Q: The target is the UspA domain-containing protein from Phascolarctobacterium.

Target sequence: MLKRILVPIDGTEHSWRALEYACELVSYTRGSLVIMTVVSGRMKQHIVEFGSDCLYAQMGDEVLDAAHAILSGKNIDCTYLLENDNDIAKSILRAVGEQDCDGIVLGSRGMGVLEGLFRNSVSSVIVENADVPVTIVK

Starting minibinder: MSDEEIRAKVEELIRARERGIEIESPVPRSDIRSLLRIIAEEGVNNFVIRREGDFIYFRVYPQ

The two are predicted to dock like this:
């Protein structure tokens, strides 16, 4: 149990605290982390003209780079996902199954660089629908 | 990897997905910016990129 933990991040202080907590958990289990960010999928009309969704997705990759820097030297097996999808909670729940995670660790609330993964509605849907333990880090 | 090669991979994945076949295609991690731009140009709105070592693996989802 707690051998493969999904950690959705959005670059806020709450998400970094969640990541640190998940690191602590897997240090005891010698488990792995799946670190994930979800960006908005409003790509169609703005991408060709302004590159806004492409730039927005690049910002998500930069959040993952920051997570990688935090985890550097911790000797933890990490997988990094960047997903573009309008339904953030659905994306997280899908990733749990696809990545064979046995737990989810979330920040409680954040101001979100990429539209805030940890809004009350997102965390409520995850808590209600996940088939694995969900930890909310305040 | 050239933009032409990356675009061919993206188009292959889109065609496979239209047939209900899910495949992953590796691209060097250094090409992530080109991949993201090409995905945007092809009008892909739902995708996942998995970063692993020197490679990234991407999939597309239906809208």
């Amino acid at each position: 149990m707690l051998k493969r933990i999904l950690v959705p991040i959005d670059g806020t202080e709450h998400s970094w605290r969640a990541l640190e907590y998940a690191c602590e958990l897997v240090s005891y289990t010698r488990g792995s982390l799946v670190i994930m960010t979800v960006v908005s999928g409003r790509m169609k009309q703005h991408i060709v003209e302004f590159g806004s969704d492409c730039l927005y997705a690049q910002m998500g990759d930069e959040v993952l780079d920051a997570a990688h820097a935090i985890l550097s030297g911790k000797n933890i097996d990490c997988t990094y996902l960047l997903e573009n999808d309008n339904d953030i909670a659905k994306s997280i729940l899908r990733a749990v199954g696809e990545q064979d995670c046995d737990g989810i660790v979330l920040g409680s609330r954040g101001m979100g660089v990429l539209e805030g993964l940890f809004r009350n509605s997102v965390s409520s849907v995850i808590v209600e629908n996940a088939d694995v333990p969900v930890t909310i880090v305040k | 990897m050239s933009d032409e090669e990356i675009r061919a991979k993206v188009e292959e994945l889109i065609r496979a997905r239209e047939r209900g076949i899910e495949i992953e295609s590796p691209v060097p991690r250094s090409d992530i910016r080109s991949l993201l731009r090409i995905i945007a140009e092809e009008g892909v709105n739902n995708f996942v990129i998995r970063r692993e070592g020197d490679f990234i693996y991407f999939r597309v989802y239906p809208q």

A: All structures and outcomes here come from computation, not from laboratory measurement.

Q: What does R51Y do, in the binder's second strand?

A: The mutant is predicted to bind better and becomes the incumbent. The starting design has no reliable placement on the target. Tyr51 now hydrogen-bonds to target Asp61, packs against Leu64, Tyr80 and Leu82, and pairs backbones with Tyr80. Tyrosine probably suits this patch by combining a nonpolar ring with a polar tip.

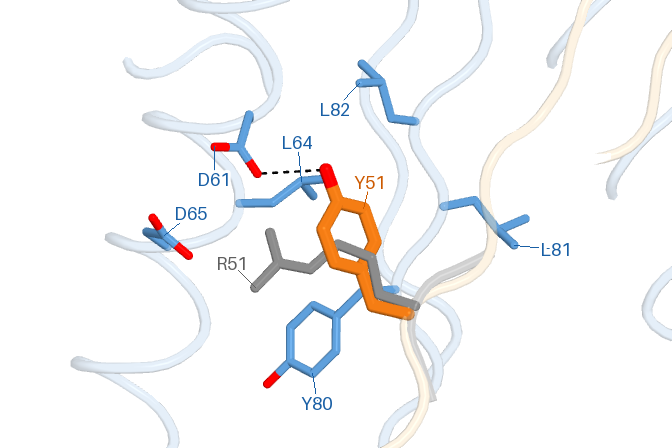
R51Y near target Asp61, Leu64, Tyr80 and Leu82, with the old side chain gray, the new one orange and target residues blue. Throughout, dashed lines are the polar contacts of just the one model drawn; the text follows the consensus of the predictions, so the two can differ.

Q: And L36F in the second helix, with N46K in a loop?

A: This mutant is predicted to bind far better and takes over. Leu36 touched target Ala57 and Leu82; the broader Phe36 lies along the target's helix at Cys54, Ala57, Gln58 and Asp61. Lys46 rests against target Asp85, which Asn46 only grazed. Either substitution could account for the gain.

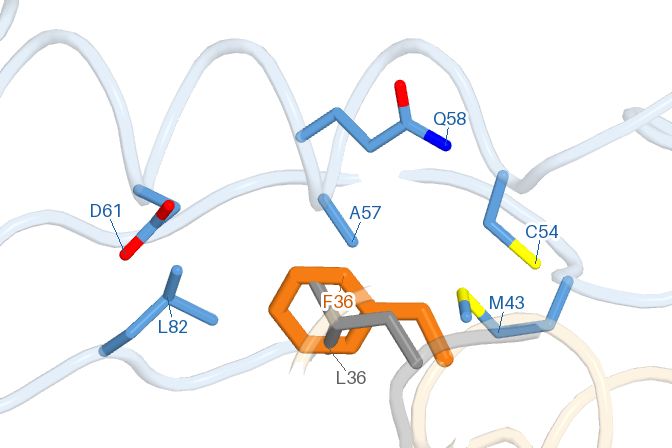
L36F beside target Cys54, Ala57, Gln58 and Asp61.

Q: What about R50W and R59Y, in the second and third strands?

A: They are predicted to bind far worse, with no dependable docking. In the incumbent, Arg50 lies over target Thr79 and Leu81, and Arg59 forms a salt bridge with target Glu98, which a neutral tyrosine cannot reproduce.

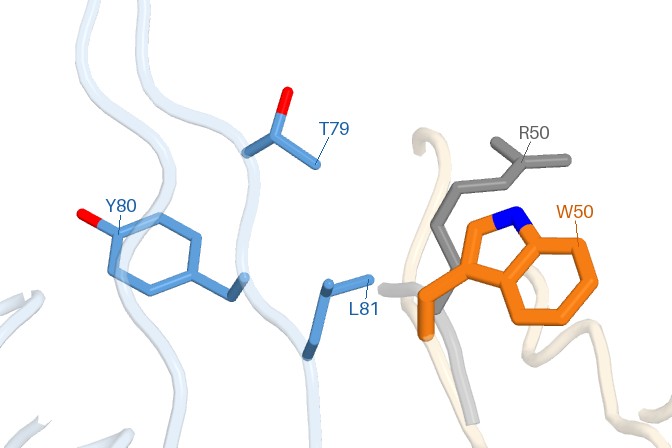
R50W by target Thr79, Tyr80 and Leu81.

Q: How does A40G, in the second helix, fare with K46R?

A: Far worse binding is predicted. Gly40 largely gives up alanine's packing on target Met43 and Ile47, and may loosen the helix. Arg46 leaves target Asp85 for a salt bridge with Glu98, but approaches the like-charged Arg94. Binder Tyr61 also loses its packing on target Glu83 and Arg94.

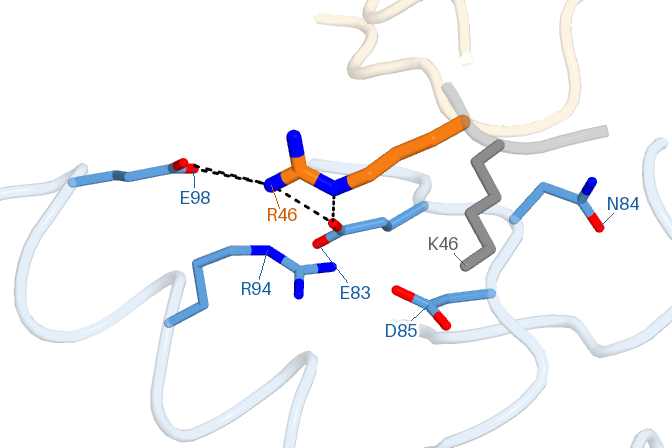
K46R among target Glu83, Asp85, Arg94 and Glu98.

Q: Suppose loop substitution N45T joins strand substitution I49F?

A: That mutant is predicted to bind far worse, in a shifted position. Thr45 still bonds to target Asn84 but lacks asparagine's contacts with Arg42 and Met43. Phe49 pairs backbones with target Tyr80, whereas Ile49 paired with Leu82, suggesting the strand has slipped.

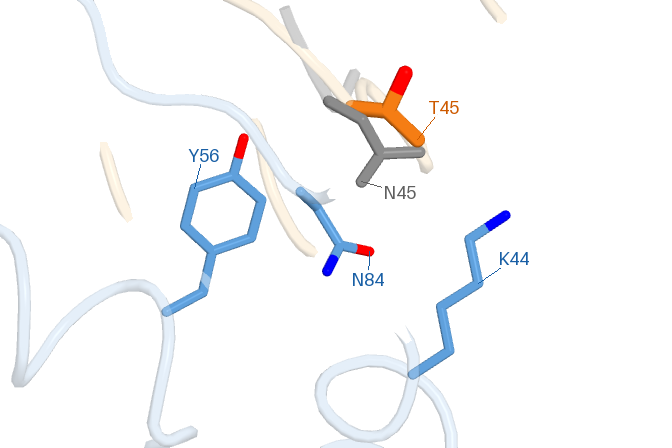
N45T near target Lys44, Tyr56 and Asn84.

Q: What happens with R29H, in a loop, and R50Y?

A: The pair is predicted to bind far worse, and its placement is uncertain. Arg29 formed salt bridges with target Asp61 and Asp65, which the shorter, mostly neutral histidine is unlikely to keep. Tyr50 also replaces the flexible arginine over target Thr79 and Leu81.

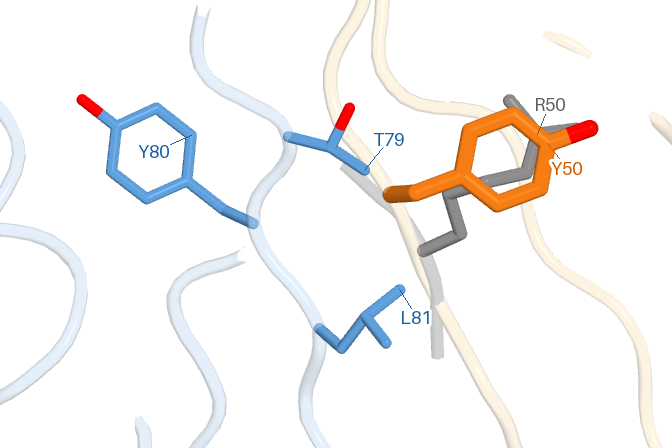
R50Y next to target Thr79, Tyr80 and Leu81.

Q: And R29I with R37K, in the second helix?

A: Predicted binding is far worse, without a trustworthy complex. Ile29 offers the target's aspartates no charge. Arg37 only brushed target Ile47, Asp53 and Cys54, and lysine stays positive, so position 29 is the likelier cause, though that is untested alone.

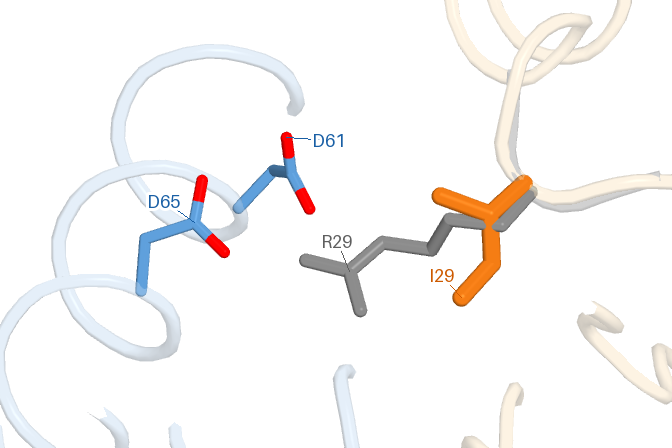
R29I near target Asp61 and Asp65.

Q: How about R29Q with R33H, also in that helix?

A: These are predicted to bind far worse, leaving the docking unresolved. Gln29 is polar but cannot form salt bridges, and His33 replaces an arginine that hydrogen-bonded to target Gln58.

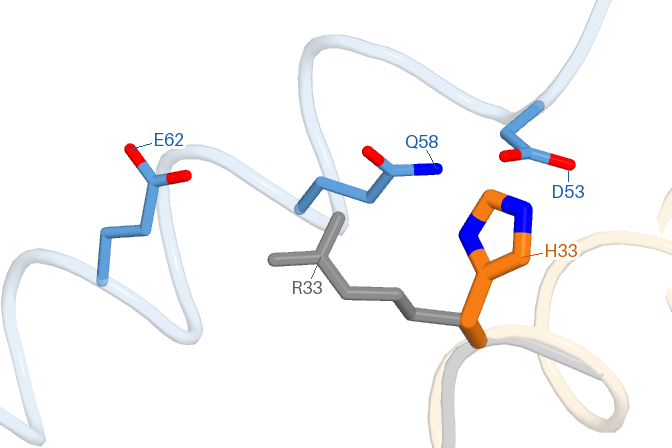
R33H near target Asp53, Gln58 and Glu62.

Q: What do the helix substitutions I32Y and R37S give?

A: A mutant predicted to bind far worse, with no convincing placement. Ile32 hardly reached target Asp61, and Arg37 was similarly peripheral, so the contacts do not explain the drop.

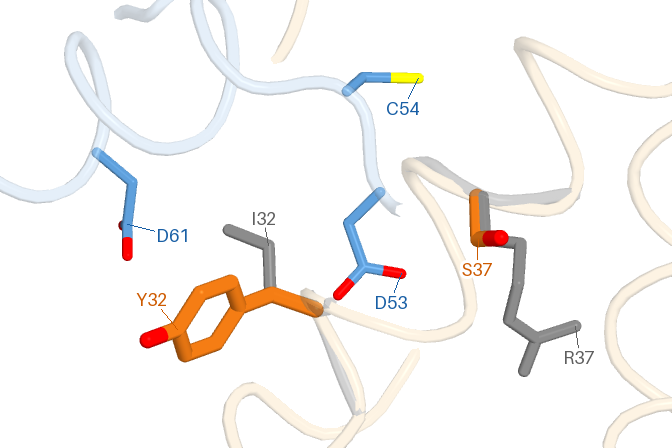
I32Y and R37S near target Asp53, Cys54 and Asp61.

Q: And F47H, in the second strand, with loop substitution Y61Q?

A: The mutant is predicted to bind far worse, and it moves on the target. Phe47 packed on target Met43 and Asn84; His47 switches its backbone pairing from Asn84 to Leu82. Gln61 trades tyrosine's contacts with target Glu83, Arg94 and Glu98 for a hydrogen bond to Gln99. The larger rings may have helped keep the strands aligned.

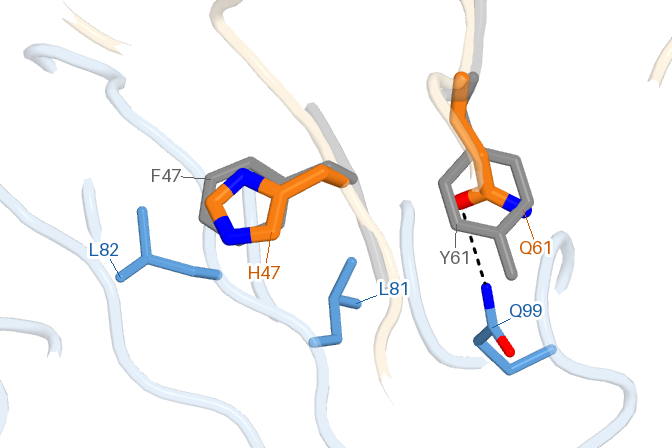
F47H and Y61Q with target Leu81, Leu82 and Gln99.

Q: What follows from N45L and Y51L?

A: Far worse predicted binding, and no reliable arrangement. Leu45 cannot supply asparagine's side-chain hydrogen bond to the backbone of target Met43. Leu51 is hydrophobic but lacks tyrosine's ring and its hydroxyl for target Asp61.

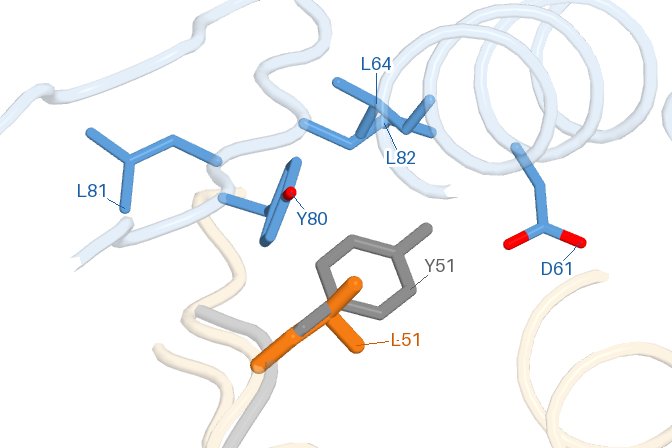
Y51L among target Asp61, Leu64, Tyr80 and Leu82.

Q: How do I49L and R50A compare with the incumbent?

A: They are predicted to bind far worse. Leu49 keeps the backbone bond to target Leu82, but Ala50 is too short to cover target Thr79 and Leu81 as arginine did. Binder Arg33 and Phe36 also lose target Gln58.

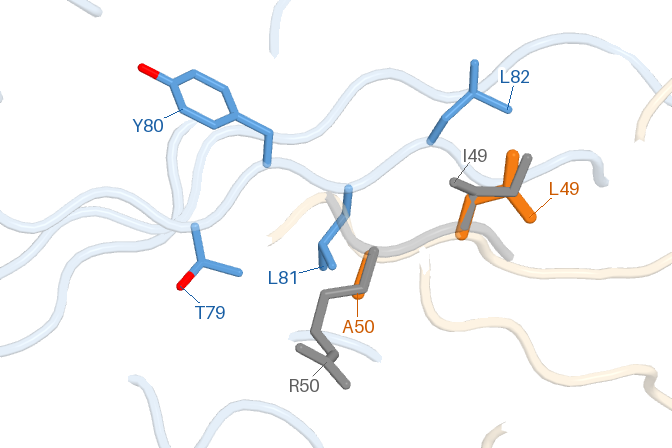
I49L and R50A along target Thr79, Tyr80, Leu81 and Leu82.

Q: And N45L with Y51V?

A: This too is predicted to bind far worse, with an uncertain placement. Valine is smaller still, and likewise cannot hydrogen-bond to target Asp61. Since both this mutant and Y51L carry Leu45, neither isolates the cost of losing binder Tyr51.

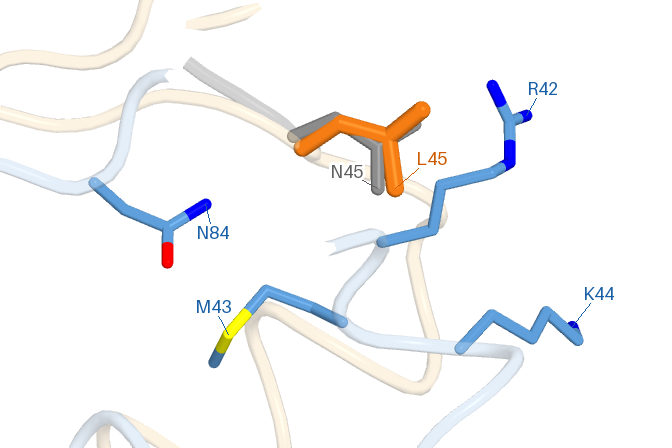
N45L near target Arg42, Met43, Lys44 and Asn84.

Q: What about N45E with Y61R?

A: Together they are predicted to bind far better, making a new incumbent. Glu45 retains asparagine's contacts with target Arg42, Met43 and Asn84. Arg61 turns tyrosine's contacts with target Glu83 and Glu98 into salt bridges, despite lying near the positive Arg94. Those bridges plausibly help, although Glu45 may contribute too.

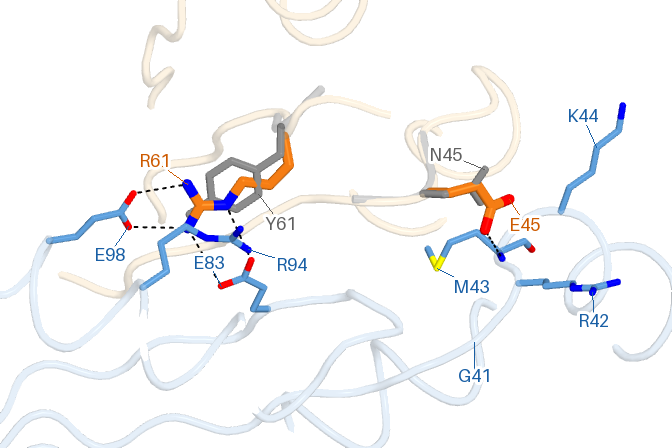
N45E and Y61R with target Arg42, Met43, Glu83, Arg94 and Glu98.

Q: How do R33L and F47W fare?

A: The mutant is predicted to bind better, and both substitutions are kept. Arg33 by now only skims target Gln58 and Glu62, whereas Leu33 packs on Gln58. Trp47 keeps the contacts with target Asn84 and exchanges Met43 for Ala57 and Leu82. Its larger ring may fill the space between the target's helix and strand more fully.

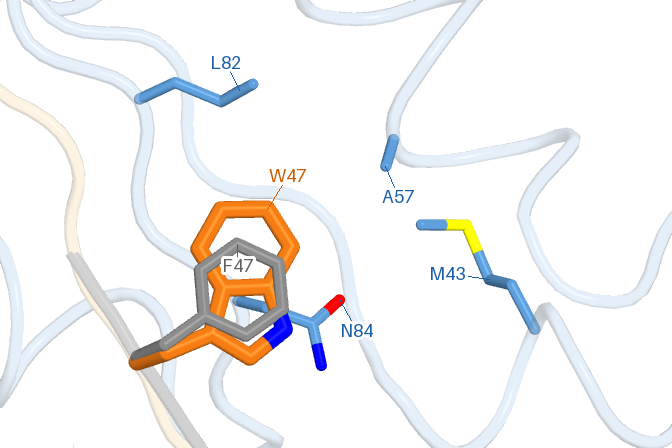
F47W among target Met43, Ala57, Leu82 and Asn84.

Q: And R29A with R61L?

A: They are predicted to bind worse. Leu61 still packs on target Glu83 and Arg94 but forfeits both salt bridges, probably the main cost. Arg29 makes only faint contact with target Asp61 and Asp65 in this incumbent, so Ala29, which has no lasting contact, gives up little.

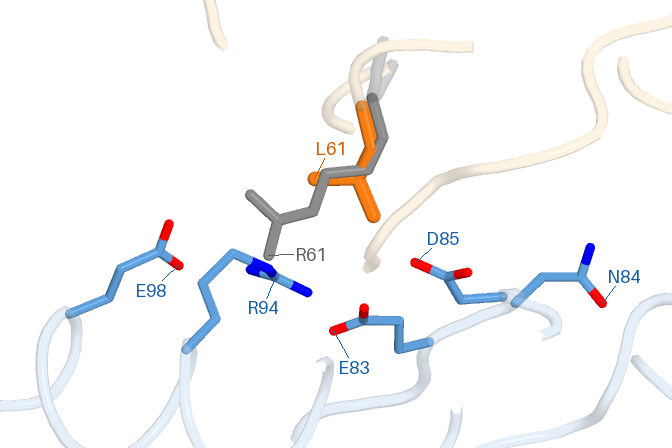
R61L near target Glu83, Arg94 and Glu98.

Q: What do F36N and A40E do?

A: Binding is predicted to be far worse, with the binder displaced. The small, polar Asn36 loses phenylalanine's broad contact with the target's helix and Leu82. Glu40 swaps alanine's packing on target Asp53 for a salt bridge with Lys44, which apparently does not compensate.

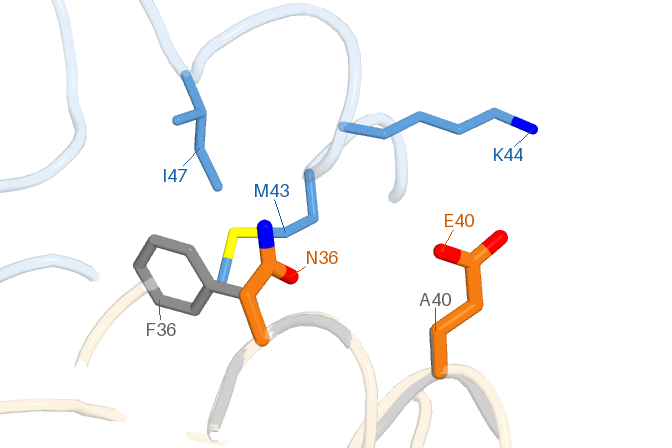
F36N and A40E near target Met43, Lys44 and Ile47.

Q: And the strand neighbors W47T and V48K?

A: That pair is predicted to bind far worse. Thr47 preserves the backbone bond to target Asn84 but loses tryptophan's packing. Lys48 keeps valine's contact with target Glu83, adds Leu81 and gains a salt bridge to Glu98, while binder Arg59 loses its own bridge there.

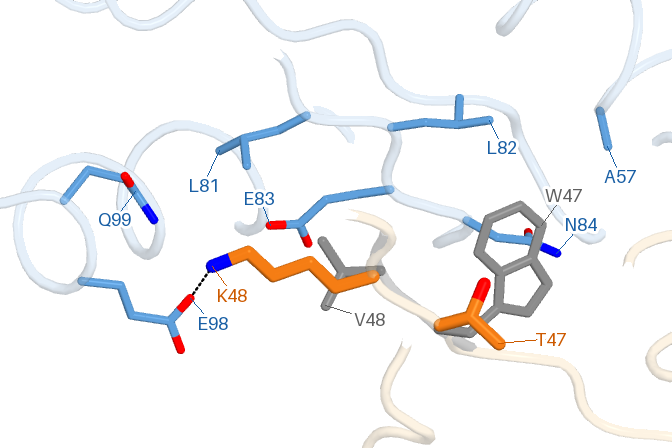
W47T and V48K with target Ala57, Leu82, Glu83, Asn84 and Glu98.

Q: What does V48N do alone?

A: It is predicted to bind about as well, and the incumbent stays. Asn48 packs on target Glu83 as valine did and adds a hydrogen bond, while binder Arg50 loses target Thr79. An extra hydrogen bond need not bring a net gain.

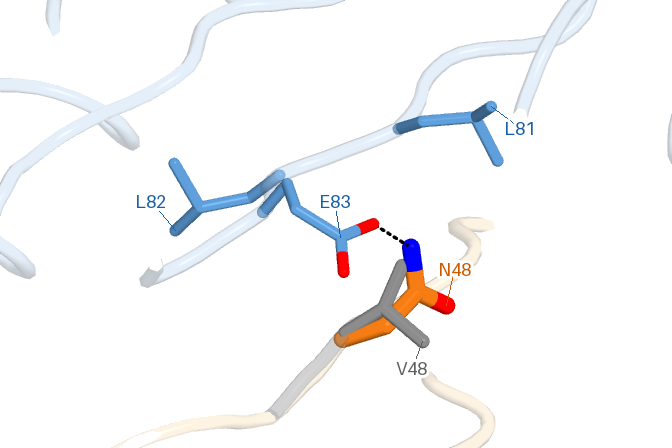
V48N beside target Leu81, Leu82 and Glu83.

Q: Which design is best overall?

A: The one carrying R33L, F36 from L36F, N45E, N46K, F47W, R51Y and Y61R. It has a confidently modelled interface and is predicted to bind far better than the start.

Final sequence: MSDEEIRAKVEELIRARERGIEIESPVPRSDILSLFRIIAEEGVEKWVIRYEGDFIYFRVRPQ

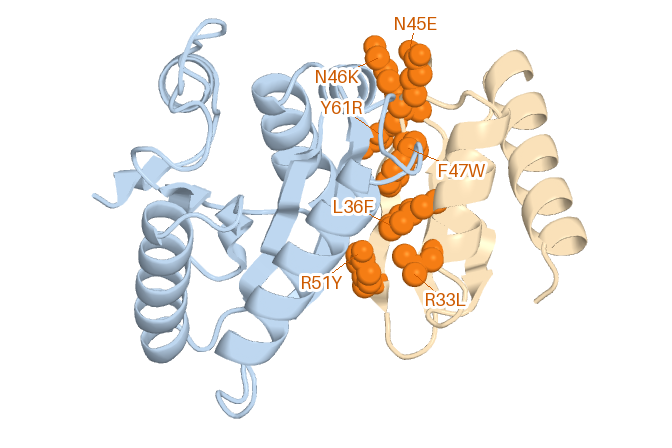
The whole final complex, with the target pale blue, the binder pale orange and side chains that differ from the start as orange spheres.

Q: What does this target want from a binder?

A: The predictions favor a strand that pairs binder positions 47, 49 and 51 with the backbone of target Asn84, Leu82 and Tyr80. They favor large aromatics between that target strand and the neighboring helix: binder Phe36, Trp47 and Tyr51, whose hydroxyl reaches target Asp61. Binder Leu33 adds packing on target Gln58.

Around this core, they favor binder Arg50 across target Thr79 and Leu81, Arg59 and Arg61 facing the target's acidic Glu83 and Glu98 patch, a polar residue at 45 and lysine at 46. Position 48 accepts valine or asparagine.

The predictions argue against shrinking the aromatics, replacing those arginines or shifting the strand pairing, even in exchange for a new salt bridge. Most substitutions come in pairs, so these preferences for individual positions remain inferences.